Nanobody variants against a dinitrogenase iron-molybdenum cofactor biosynthesis domain-containing protein

Target sequence: MKVIVTSTGDTLETPVDPRLGRAAKFILYDTETKEFSVIDNSASVAAAHGAGVTAGQTIADAGAEAVITGNCGPRAFQVLSAAGIKVYVGASGTVADAIEQFEEGKLQQAGDANVQGHFGLA

Starting nanobody, numbered sequentially along the chain: EVQLVESGGGLVQPGGSLTLSCAASGFTFSKNAMAWYRQAPGKKRELVAGIVRERFKKFMDSVKGRFTISRDNAKNSVYLQMNSLRAEDTAVYYCARDPSSGTFSEEDILSWGQGTLVTVSS

Structure prediction before any mutation:
């Protein structure tokens, strides 16, 4: 599956960006092939409004099935959910750390009433 | 002193396989991304494959599905498994050290091996 991690930089050893909509970069990772690439998010960062919507569209266009980030605002969450993209929140450390924890099943999915009813939507 | 020593090159028929090895010394191997580059006669040196940690991999398009990269941090070694070899894979293959944690831009490579020749010919 293809997953995106929000990143402060362009390598796997840079920290996770806690912001989804205004993250500097997205790291796209394919869990089957183990391949990664970097996607620029500067258009969303520069936007006066709608950064979460713009970032959500970029993530969907990249073919991601999940996004790993620190926090997710309600507009970005609505866009990603409408596209069938799962959101995992509370990630910290490096991008590589977050991907490893995701593959180990250690991250929490946002919007799951059984796990975190309001955290991923706040 | 940093040393990168490639081995495993040789003559092989189209459709054949080879495994390249690179023994590294003189730096903290586990903290460096590693890569294989190649240079055919009269051509620029190009990235073939890169690896960050043991898990995260990058490949040039023409080798995806045919080549695999791996590393053994206990042996300070990185490997390139080349399958379904083609005439266009004929080149000198170089082991490379990327301390920037996987940009794999040639200008970020700090150390190069001497190279090992791979010839794919009938």
């Amino acid at each position: 599956m293809k997953v995106i991690v929000t990143s402060t930089g362009d390598t796997l050893e840079t920290p996770v960006d806690p912001r989804l909509g205004r993250a500097a970069k997205f790291i796209l990772y394919d869990t089957e092939t183990k391949e990664f690439s970097v996607i620029d998010n500067s258009a969303s960062v520069a936007a006066a409004h709608g950064a979460g919507v713009t970032a959500g569209q970029t993530i969907a266009d990249a073919g991601a099935e999940a996004v790993i980030t620190g926090n997710c605002g309600p507009r970005a969450f609505q866009v990603l959910s409408a596209a069938g993209i799962k959101v995992y929140v509370g990630a910290s450390g490096t991008v590589a750390d977050a991907i490893e924890q995701f593959e180990e099943g250690k991250l929490q999915q946002a919007g799951d009433a059984n796990v975190q009813g309001h955290f991923g939507l706040a | 002193e940093v040393q990168l020593v490639e081995s495993g090159g040789g003559l092989v028929q189209p459709g054949g396989s080879l495994t390249l090895s690179c023994a590294a010394s003189g730096f903290t191997f586990s903290k460096n991304a590693m890569a294989w580059y190649r240079q055919a006669p009269g051509k620029k040196r190009e990235l073939v494959a890169g690896i960050v940690r043991e898990r995260f991999k990058k490949f040039m398009d023409s080798v995806k599905g045919r080549f695999t990269i791996s590393r053994d941090n206990a042996k300070n070694s990185v490997y390139l498994q080349m399958n379904s070899l083609r005439a266009e894979d004929t080149a000198v293959y170089y082991c490379a050290r990327d301390p920037s944690s996987g940009t794999f831009s040639e200008e970020d490579i700090l150390s190069w091996g001497q190279g090992t020749l791979v010839t794919v010919s009938s």

Nothing here is measured in a lab: the structures are computed, and each outcome reflects how a model rates the predicted interface.

Round 1. The binder's Thr103, in the CDR3 loop, only grazes the target's Asp10 and Thr11. What does the mutation T103Y do? Prediction: binding is weaker, and the starting design remains the parent sequence. The model cannot place this variant with confidence, so there are no reliable contacts to explain the result.

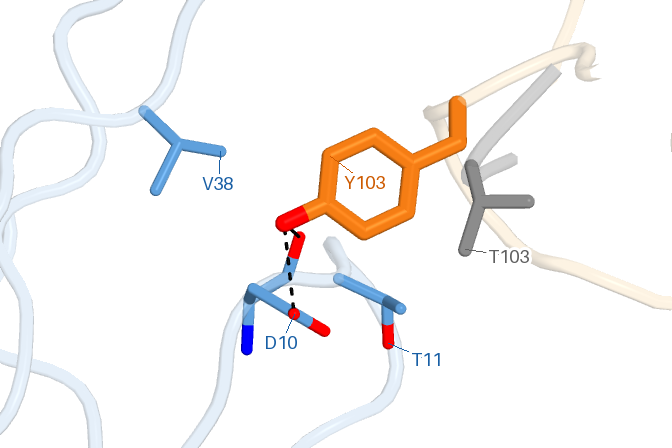
T103Y, with the old side chain in gray, the new one in orange, and target residues Asp10, Thr11 and Val38 in blue. Throughout, dashed lines are the polar contacts of just the one model drawn; the description keeps to bonds found in a majority of the models.

Round 2. What if T103R puts arginine beside the same target residues, Asp10 and Thr11? Prediction: this variant is expected to bind better and becomes the parent sequence. Arg103 rests against both and forms a salt bridge with Asp10. Its length and positive charge probably let it engage an acid that threonine hardly reaches.

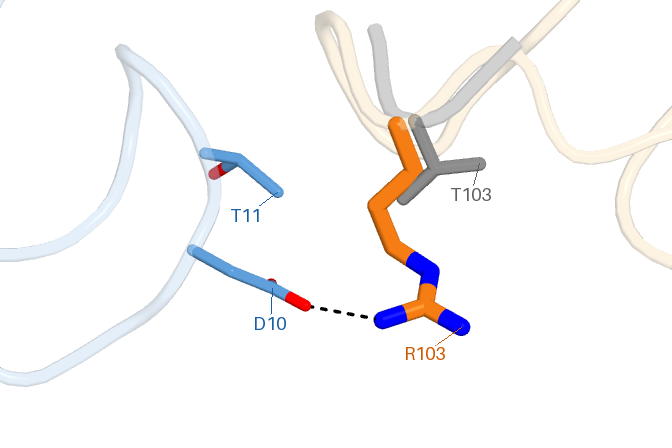
T103R beside the target's Asp10 and Thr11.

Round 3. In CDR2, the binder's Lys57 makes backbone-to-backbone hydrogen bonds with Lys34 and Phe36 on a target strand, and lies against Lys34. How does K57L fare? Prediction: binding is stronger, and Leu57 is carried forward. Leucine makes the same contacts, so the benefit may come from removing a positive charge next to the target's lysine while keeping a flexible hydrocarbon surface there.

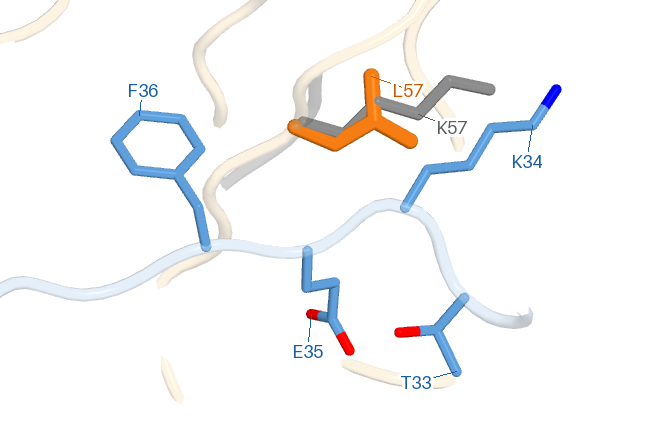
K57L with target residues Thr33, Lys34, Glu35 and Phe36.

Round 4. The binder's Ser101, in CDR3, touches the target's Glu13. What happens when S101G removes its side chain? Prediction: the design is modelled to bind better, so Gly101 joins the parent sequence. Its backbone hydrogen-bonds to that of the target's Leu12, and the binder's framework Lys64 regains a salt bridge to target Glu35 seen in the starting design. Glycine may let the two loops settle closer together.

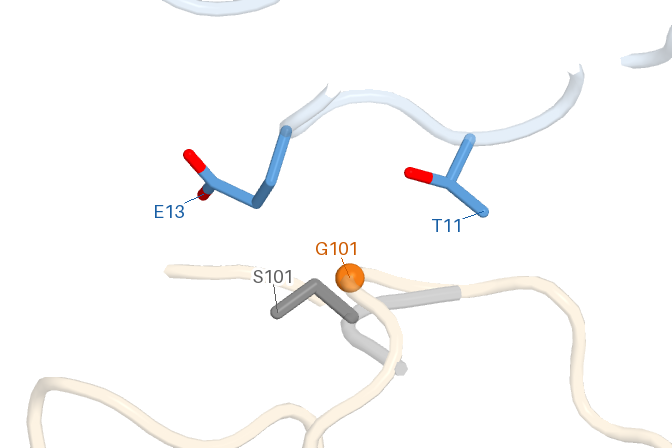
S101G near the target's Thr11 and Glu13.

Round 5. The binder's Leu57 leans on the target's Lys34 and pairs with the backbone of Lys34 and Phe36. With Gly101 in place, what does L57K do? Prediction: binding weakens, and Leu57 stays. Lysine keeps the local contacts, but binder Arg55 loses its packing and salt bridge with target Glu100, and binder Lys64 its bridge to target Glu35. Repulsion between the neighboring lysines would fit both this round and round 3.

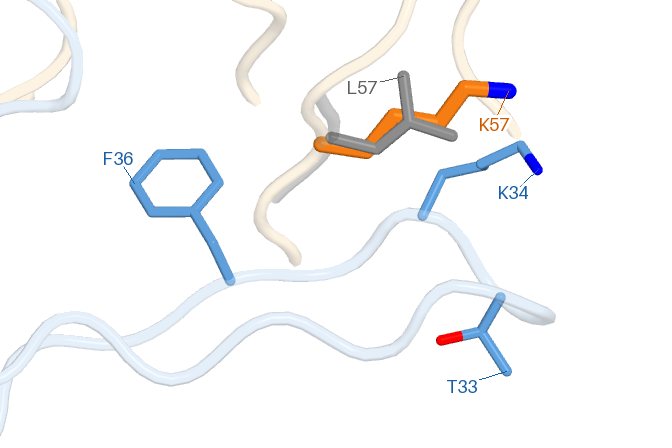
L57K alongside target residues Thr33, Lys34 and Phe36.

Round 6. The binder's Gly101 meets the target's Leu12 through a backbone hydrogen bond. How does G101Y compare? Prediction: binding is far weaker, so glycine is kept. Tyr101 retains that bond and touches target Glu13, but the binder's Ser100 loses its hydrogen bond to target Thr11. Since glycine outranks both serine and tyrosine, a side chain here probably interferes with how the loop sits.

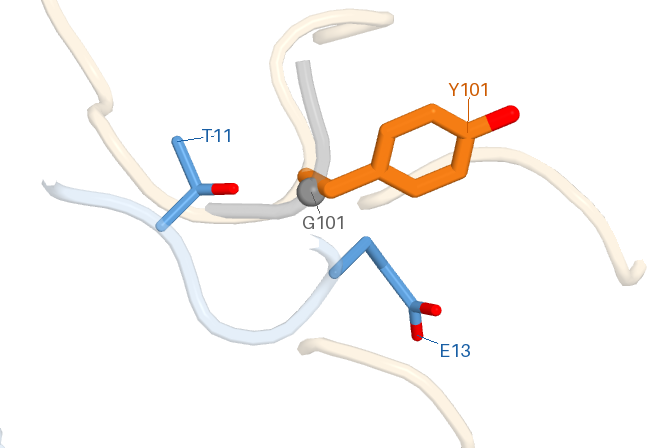
G101Y with the target's Thr11 and Glu13.

Round 7. The binder's Arg103 lies against the target's Asp10 and Thr11, pairing its charge with Asp10. What follows from R103S? Prediction: the variant is expected to bind worse, and the parent sequence stands. Ser103 only brushes Thr11, and binder Arg55 no longer packs against target Glu100. Short and neutral, serine seems unable to replace either arginine's reach or its salt bridge.

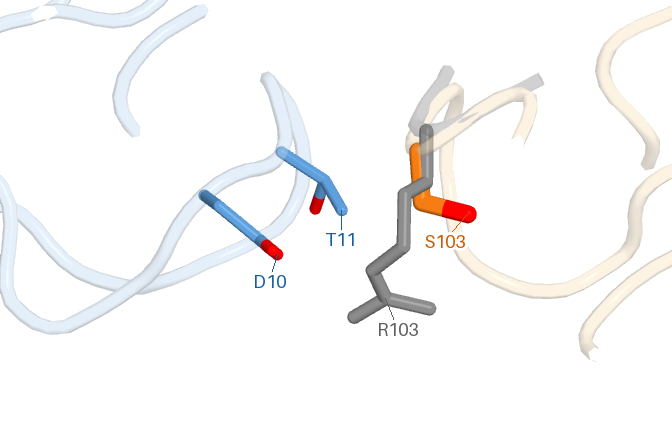
R103S next to target residues Asp10 and Thr11.

Round 8. The binder's Arg53, in CDR2, forms salt bridges with the target's Glu13, Asp97 and Glu100, hydrogen-bonds to Thr94 and rests on Ala96. What is the effect of R53Q? Prediction: weaker binding, so Arg53 remains. Gln53 keeps only a glancing contact with Ala96, and binder Arg55 loses its hold on target Glu100. This acidic patch apparently calls for a positive charge, which an amide cannot supply.

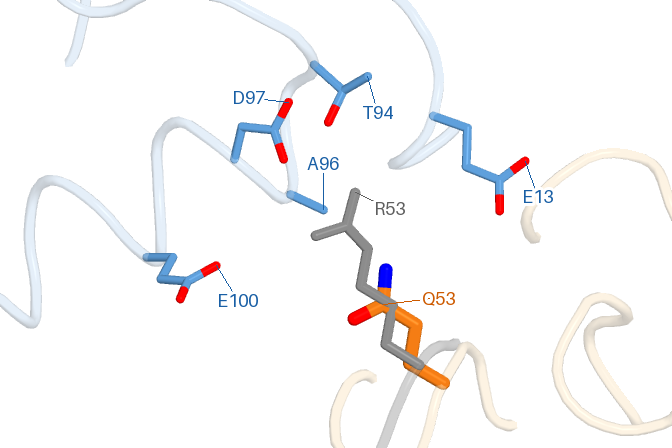
R53Q among the target's Glu13, Thr94, Ala96, Asp97 and Glu100.

Round 9. The binder's Leu57 sits against target Lys34, its backbone bonded to Lys34 and Phe36. How does an aromatic ring do here, through L57F? Prediction: the design is modelled to bind worse, and leucine is retained. Phe57 makes the same contacts, though the salt bridge from binder Lys64 to target Glu35 disappears. The local contacts offer no explanation, but a larger, rigid ring may suit this strand less well than leucine.

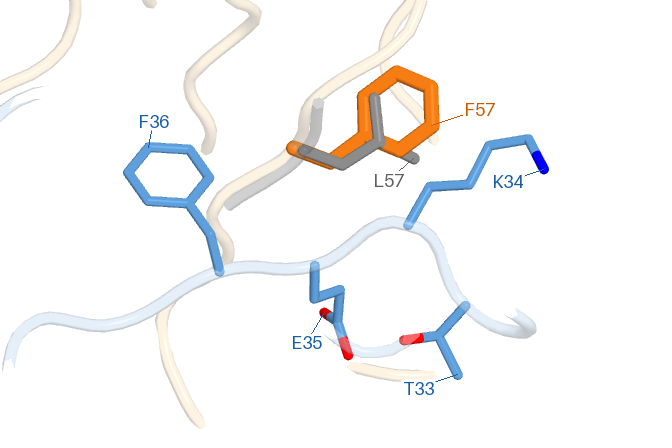
L57F beside target residues Thr33, Lys34, Glu35 and Phe36.

Round 10. In CDR2, the binder's Val52 nestles against the target's Leu12 and Phe36. What does one more carbon, from V52L, do? Prediction: binding is weaker, leaving Val52 in place. Leu52 touches Leu12 and Glu13 but no longer Phe36. Binder Arg55 gains a backbone hydrogen bond to target Tyr29, while binder Arg103 stops packing against target Asp10. The longer side chain probably shifts the fit across the interface.

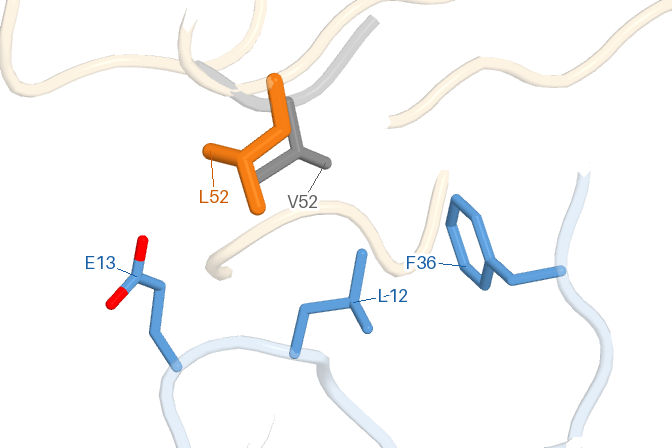
V52L with the target's Leu12, Glu13 and Phe36.

Round 11. The binder's Phe56, also in CDR2, sits among the target's Leu12, Tyr29, Phe36, Ala96 and Ile99. How does F56I fare? Prediction: the variant is expected to bind far worse, and Phe56 stays. Ile56 reaches the same residues, but binder Val52 loses contact with target Phe36, as does binder Arg55 with target Glu100. A smaller, branched side chain likely fills this hydrophobic pocket less completely than a flat ring.

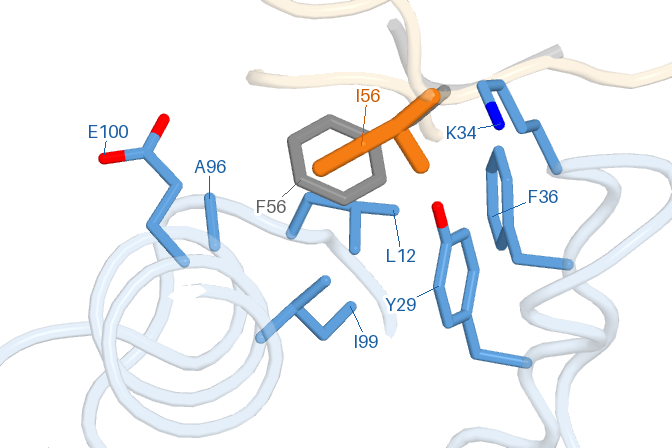
F56I amid target residues including Leu12, Tyr29, Phe36, Ala96 and Ile99.

Round 12. The binder's Arg103 contacts target Thr11 and forms a salt bridge with Asp10. What does glycine do at this CDR3 position, in R103G? Prediction: binding is weaker, and the parent sequence is unchanged. Gly103 just skims Thr11, and the bridge is gone. Any added loop flexibility apparently does not repay the loss of the charge pair.

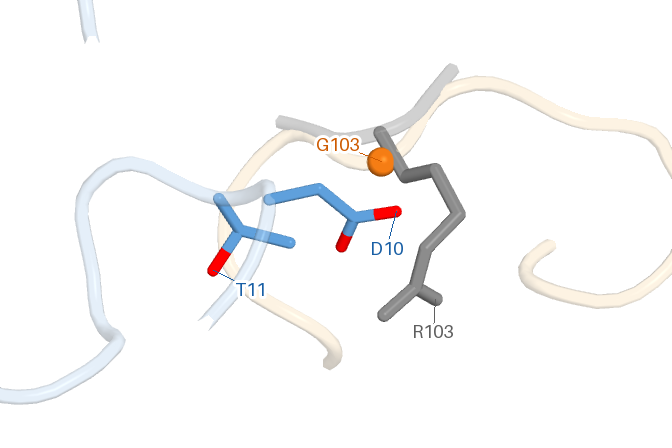
R103G near the target's Asp10 and Thr11.

Round 13. The binder's Ser100, in CDR3, has a backbone hydrogen bond to the target's Thr11. What comes of S100Y? Prediction: this design is modelled to bind worse, so Ser100 is kept. Tyr100 lacks the hydrogen bond and makes only faint contact with Thr11. Its bulk may push the loop out of bonding position.

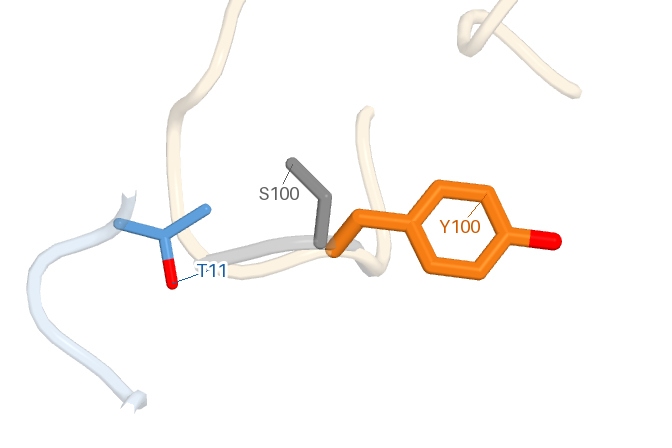
S100Y beside target residue Thr11.

Round 14. The ring of binder Phe56 contacts the target's Leu12, Tyr29, Phe36, Ala96 and Ile99. What happens with F56L? Prediction: binding is much weaker, and phenylalanine is retained. Leu56 has all the same neighbors, so the contacts alone do not explain the drop. Together with isoleucine, it suggests that the pocket needs the ring's size or aromatic character as well as hydrophobicity.

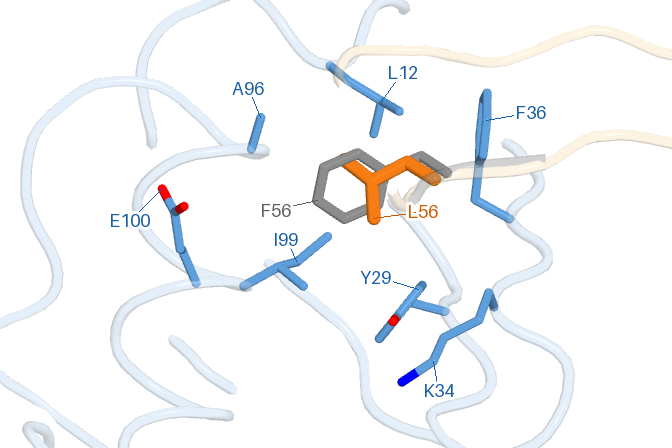
F56L with target residues including Leu12, Tyr29, Phe36, Ala96 and Ile99.

Round 15. How does S100K compare with the binder's Ser100 and its backbone hydrogen bond to target Thr11? Prediction: the variant is expected to bind worse, and serine stays. Lys100 scarcely reaches Thr11, the bond is lost, and binder Arg55 stops packing against target Glu100. Tyrosine and lysine differ in chemistry yet both lose this bond, which points to size as the likely problem.

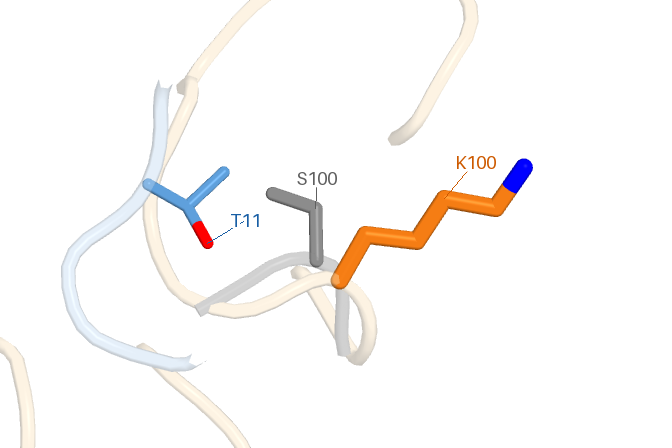
S100K next to the target's Thr11.

The highest-ranked variant is K57L+S101G+T103R. It is predicted to bind far better than the starting design, and its interface is modelled with confidence.

Final sequence: EVQLVESGGGLVQPGGSLTLSCAASGFTFSKNAMAWYRQAPGKKRELVAGIVRERFLKFMDSVKGRFTISRDNAKNSVYLQMNSLRAEDTAVYYCARDPSGGRFSEEDILSWGQGTLVTVSS

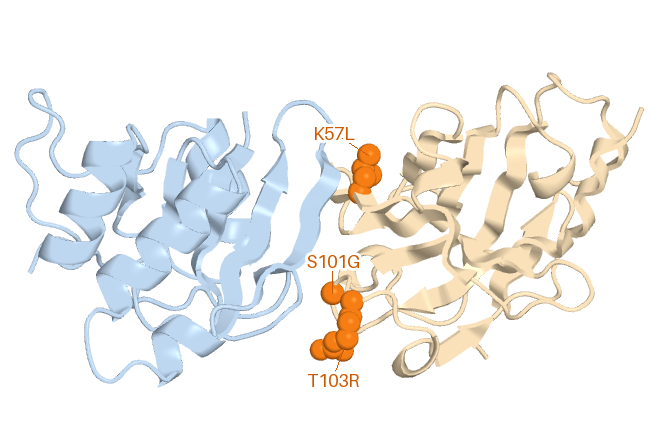
The whole final complex, with the target in pale blue, the binder in pale orange and the side chains that differ from the start as orange spheres.

For this target, the predictions favor a hydrophobic center in CDR2 flanked by positive charges. The binder's Phe56 fills the pocket around the target's Leu12, Tyr29 and Phe36, with a compact Val52 beside it. Binder Arg53 meets the target's acidic Glu13, Asp97 and Glu100, while binder Arg55, never varied here, pairs with target Glu100 and Glu103. At binder position 57, where the backbone bonds to a target strand, leucine is preferred to lysine or phenylalanine.

In CDR3, the predictions favor a small Ser100 and Gly101 for hydrogen bonding to the target's Thr11 and Leu12, and a long, positive Arg103 to reach its Asp10. They argue against enlarging binder positions 52 and 100 or removing the charge at 53 and 103. The largest predicted losses come from replacing the binder's Phe56 with leucine or isoleucine and from putting tyrosine at its position 101.